User: The target is AA9 family lytic polysaccharide monooxygenase A from Thermothelomyces thermophilus.

Target sequence: HYTLPRVGTGSDWQHVRRADNWQNNGFVGDVNSEQIRCFQATPAGAQDVYTVQAGSTVTYHANPSIYHPGPMQFYLARVPDGQDVKSWTGEGAVWFKVYEEQPQFGAQLTWPSNGKSSFEVPIPSCIRAGNYLLRAEHIALHVAQSQGGAQFYISCAQLQVTGGGSTEPSQKVSFPGAYKSTDPGILININYPVPTSYQNPGPAVFRC

Starting minibinder: MAANGLSVEQVVTKLESIAENYLAVRRAGAPPEILERILRYFQEYPDDVDLDSYSEDERRRIVETYERQRARIR

Expert: The structures and binding effects discussed here are all computed, and confirming them would take experiments.

User: Should I prioritize D47E when choosing which binders to make?

Expert: No particular reason; predicted binding is about unchanged. In binder helix 2, D47 hydrogen-bonds through its backbone to target H1, which E47 only grazes. Binder K14 also loses its hydrogen bonds to target S146, at no apparent cost. The starting design remains the baseline.

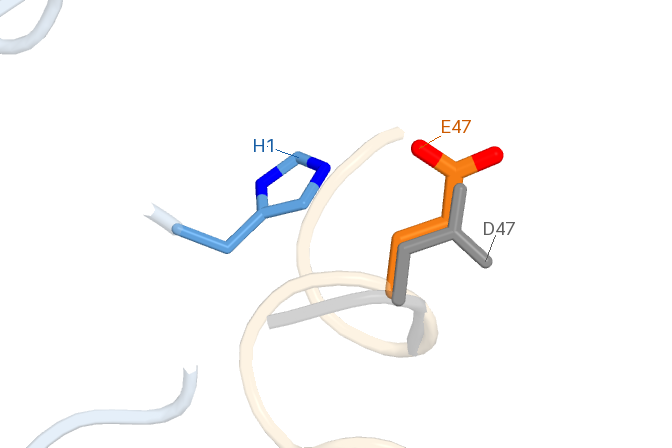
D47E beside target H1, with the old side chain gray, the new one orange and target residues blue. Each close-up shows one of several predicted models, with close polar atoms joined by dashes; a bond that most other predictions lack is treated as absent in the text.

User: Good or bad for binding: A30F?

Expert: Very bad, by prediction. A30, in a binder loop, rests against target Y192. With phenylalanine the binder cannot be placed reliably, so there are no new contacts to interpret. The ring may be too bulky for a spot that suits a methyl group.

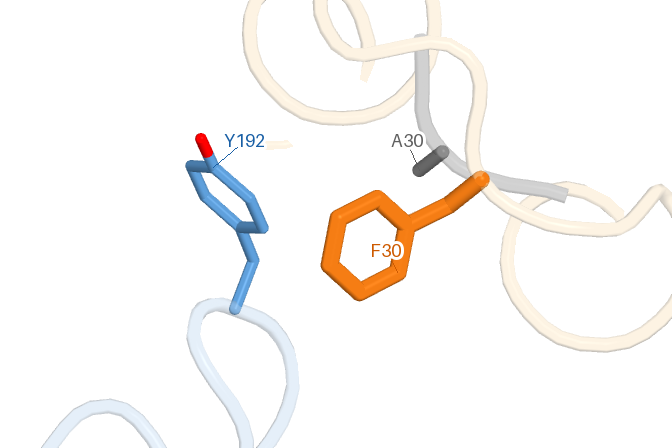
A30F with target Y192.

User: So if I introduce S17A, does binding go down?

Expert: No, it is predicted to go up. S17 in binder helix 1 hydrogen-bonds to target S146, whereas alanine only brushes Q145 and S146. Binder K14 also loses its bond to the S146 backbone. These contacts don't explain the gain, though alanine's preference for helices might. This variant becomes the baseline.

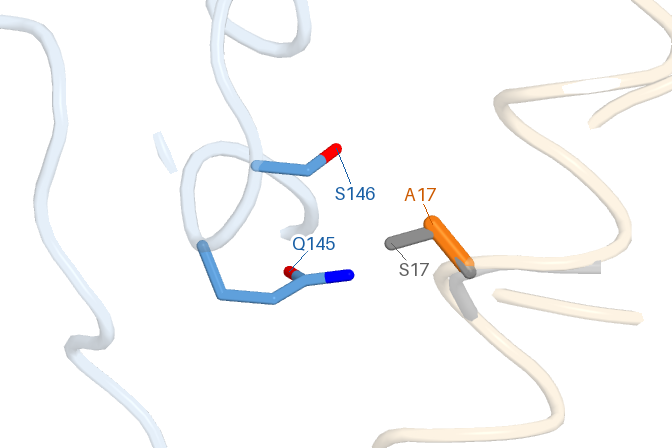
S17A with target Q145 and S146.

User: With D50Y, would the binder hold the target more firmly?

Expert: No, about as firmly as before in the model. Aspartate and tyrosine at this binder loop position both lie against target N24. Binder D48 gains a backbone hydrogen bond to target H1, without evident benefit.

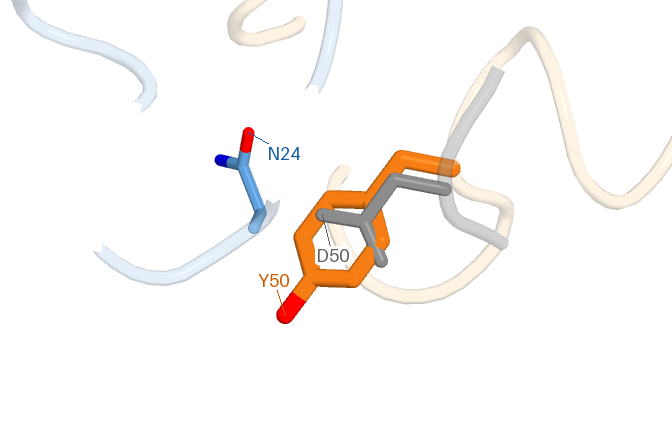
D50Y with target N24.

User: Should I prioritize D50Q?

Expert: No particular reason; expected binding stays level. Glutamine keeps the contact with target N24 and adds hydrogen bonds to its backbone and to target H1. Such bonds may only repay the cost of shedding water, and the baseline keeps D50.

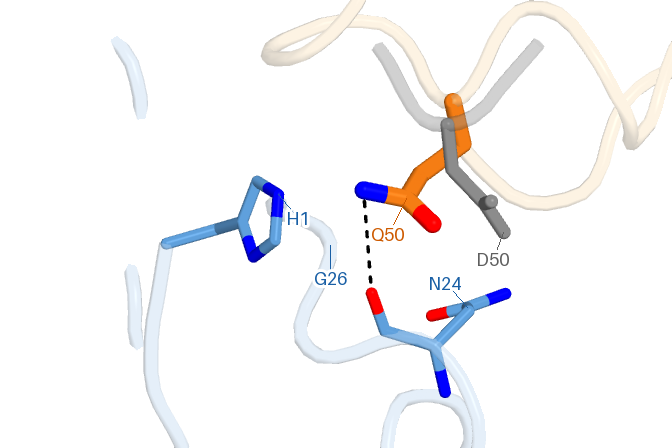
D50Q with target H1, N24 and G26.

User: Is D48H good or bad for binding?

Expert: Bad, with a large predicted loss. D48 in binder helix 2 hydrogen-bonds to target H142 and Q151, while the histidine variant has no dependable bound arrangement. This baseline may rely on the small carboxylate to anchor it.

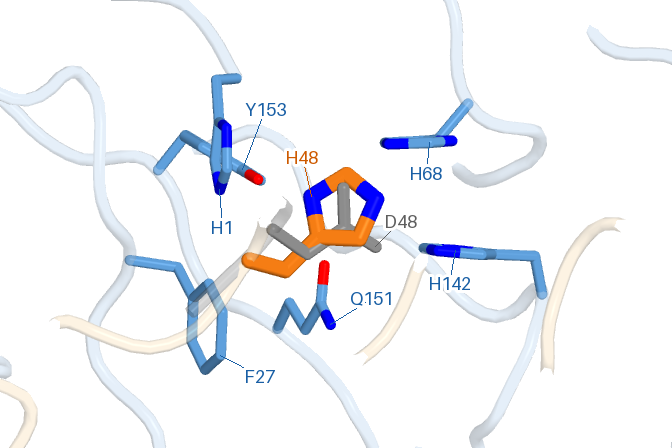
D48H with target H1, F27, H68, H142, Q151 and Y153.

User: If I introduce K14V, does binding drop?

Expert: No, modelled binding rises. K14 in binder helix 1 hydrogen-bonds to the backbone of target Q147 and leans on G148 in the same loop; valine sits against target G149 instead. Glycines leave the loop's backbone accessible, which plausibly suits a compact nonpolar group better than a long, charged one. K14V joins the baseline.

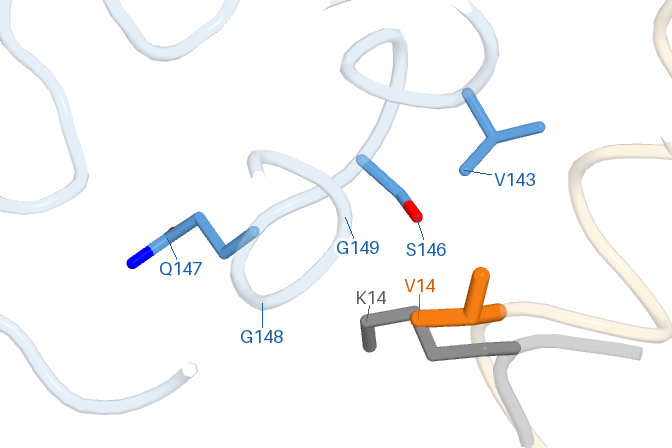
K14V with target V143, S146, Q147, G148 and G149.

User: Would V25A give a firmer hold?

Expert: Yes, a firmer one is predicted. Both side chains meet target Y192 from binder helix 1. With alanine, binder N21 gains a hydrogen bond to the Y192 backbone, and binder L6 and V14 reach target G148 and V143, respectively. Binder N21 stops pressing against target Q145, as does binder D50 against target N24. The smaller residue may let the helix settle closer. V25A is carried forward.

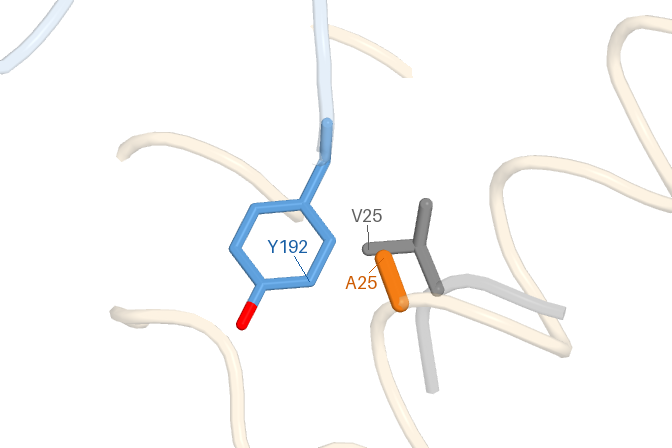
V25A with target Y192.

User: Does R60K deserve priority?

Expert: Not particularly; computed binding is much the same. Neither residue, in binder helix 3, makes lasting contact with the target. Contacts shift elsewhere, including a new backbone hydrogen bond from binder V49 to target N25, with no net advantage.

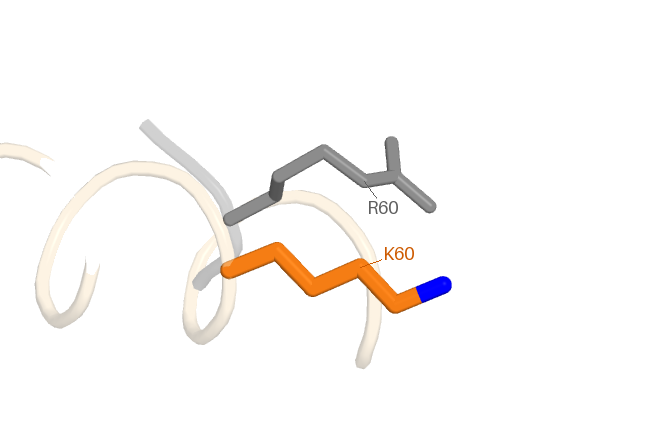
R60K, with no target residue near enough to draw.

User: Good or bad for binding: I34V?

Expert: Neither, according to the prediction. Valine in binder helix 2 touches target Y192 just as isoleucine does, suggesting that the extra carbon is dispensable. The baseline keeps I34.

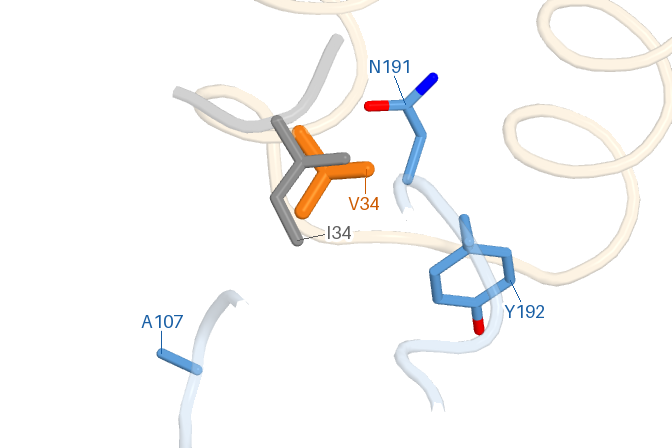
I34V with target A107, N191 and Y192.

User: So if I introduce D48H on the current baseline, does binding go down?

Expert: No, this time it is predicted to hold steady. Histidine loses aspartate's hydrogen bonds to target H142 and Q151, but keeps the backbone bond to target H1 and nestles against that residue. The baseline now includes K14V and V25A, which may together make it less dependent on D48. The substitution is not adopted.

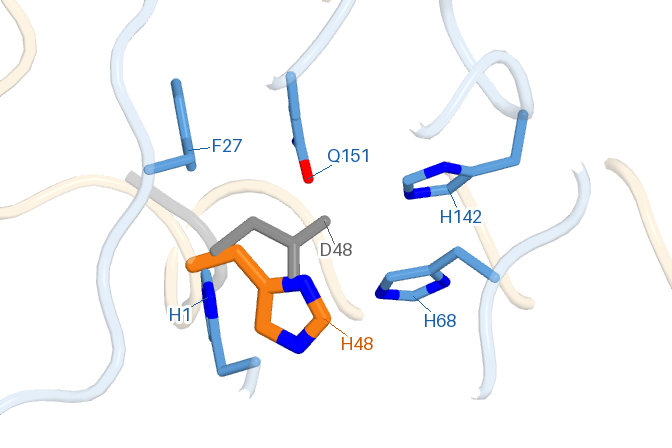
D48H with target H1, F27, H68, H142 and Q151.

User: Would the binder grip more firmly with T13A?

Expert: No, the expected grip is about the same. Threonine and alanine both only skim target S146 from binder helix 1, so there seems little to lose.

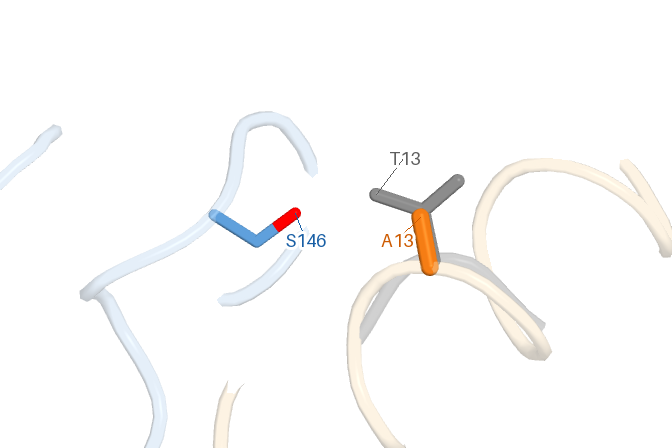
T13A with target S146.

User: Should I prioritize N21D in the binder?

Expert: No particular reason; predicted binding hardly moves. In helix 1, N21 hydrogen-bonds to target N189 and the Y192 backbone. Aspartate keeps N189 but exchanges Y192 for target Q145 and N191, while binder L6 loses touch with target G148. It looks like an even trade, and N21 stays.

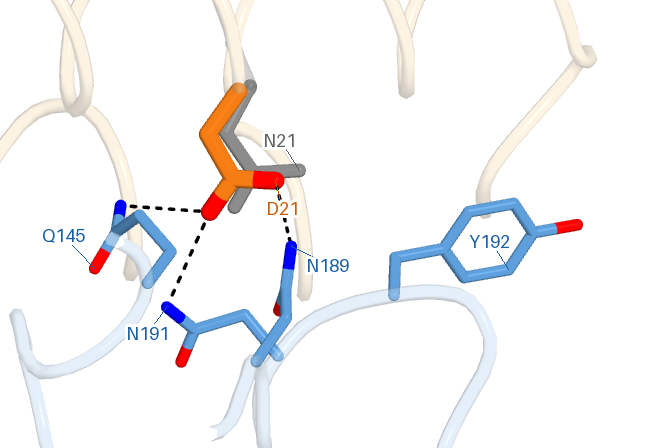
Binder N21D with target Q145, N189, N191 and Y192.

User: Is V49I good or bad?

Expert: Neither, for modelled binding. At the end of binder helix 2, either residue makes only glancing contact with target F27, so the added carbon apparently finds little to bury.

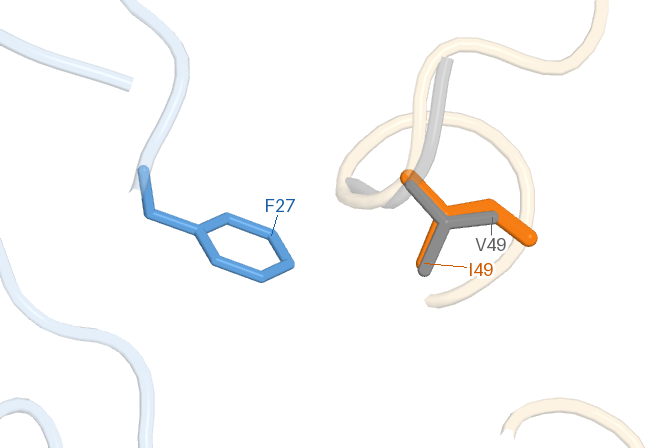
V49I with target F27.

User: If I introduce A25Y, does binding go down?

Expert: Yes, it is predicted to drop. Tyrosine keeps alanine's contact with target Y192 and adds hydrogen bonds to target N189 and the Y192 backbone. However, binder N21 loses its own bond to that backbone, binder A28 leaves Y192, and binder L6 leaves target G148. The ring probably disturbs the surrounding fit, which agrees with alanine also outdoing valine here. A25 stays.

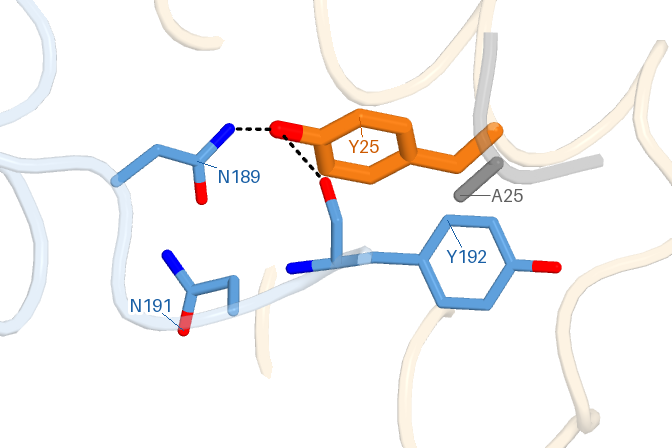
A25Y with target N189, N191 and Y192.

User: Would T13Q make the binder hold on more firmly?

Expert: No, about as firmly as before, by prediction. Like threonine, the longer glutamine scarcely reaches target S146, again suggesting a peripheral position.

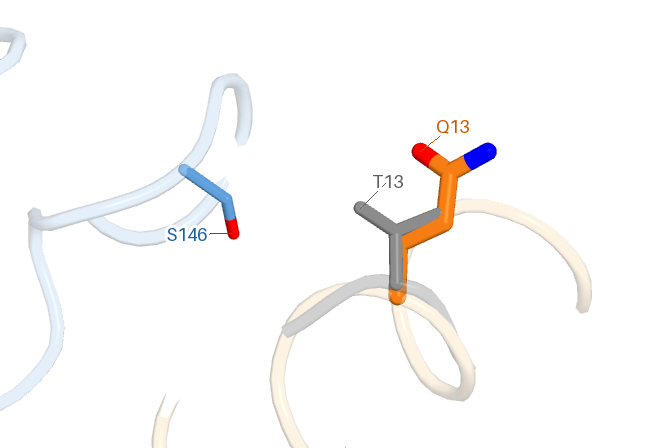
T13Q with target S146.

User: Which design comes out best overall?

Expert: The baseline carrying S17A, K14V and V25A. It is predicted to be far better than the start, and its interface is modelled with confidence.

Final sequence: MAANGLSVEQVVTVLEAIAENYLAARRAGAPPEILERILRYFQEYPDDVDLDSYSEDERRRIVETYERQRARIR

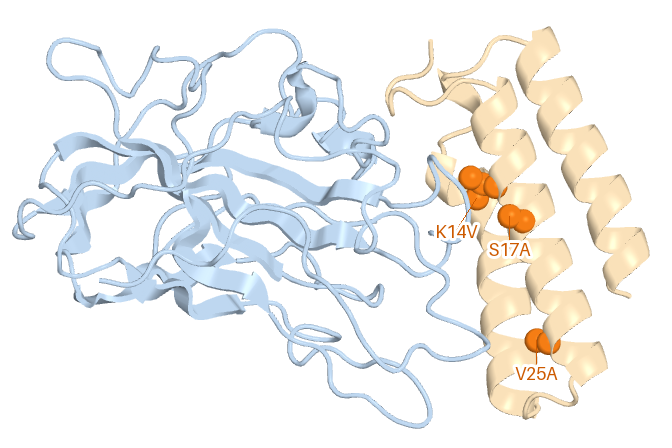
The whole final complex, with the target pale blue, the binder pale orange and side chains that differ from the start as orange spheres.

User: What does this target want from a binder?

Expert: The predictions favor a close, largely nonpolar fit against its loops. On binder helix 1, that means compact side chains: valine at 14 against target V143 and G149, alanine at 17, and alanine at 25 against target Y192. Binder A28, A30 and I34 also gather around Y192, with valine tolerated at 34.

Other modelled contacts are untested by substitution. Binder I18, Y41 and Y45 cover target V143, binder I38 and Y41 meet target N191, and binder N4 and L6 lie along target F27 and G29. Binder R37 hydrogen-bonds to target Q108.

Among the polar positions, binder 21 reaches target N189 with either asparagine or aspartate. Aspartate is the safer choice at 48, facing target H142 and Q151, since histidine is tolerated only in the later baseline. Binder positions 13, 47, 49, 50 and 60 accept the substitutions tried without benefit.

The predictions argue against bulky aromatics at binder 25 and 30, beside target Y192, and against choosing a substitution merely because it adds hydrogen bonds.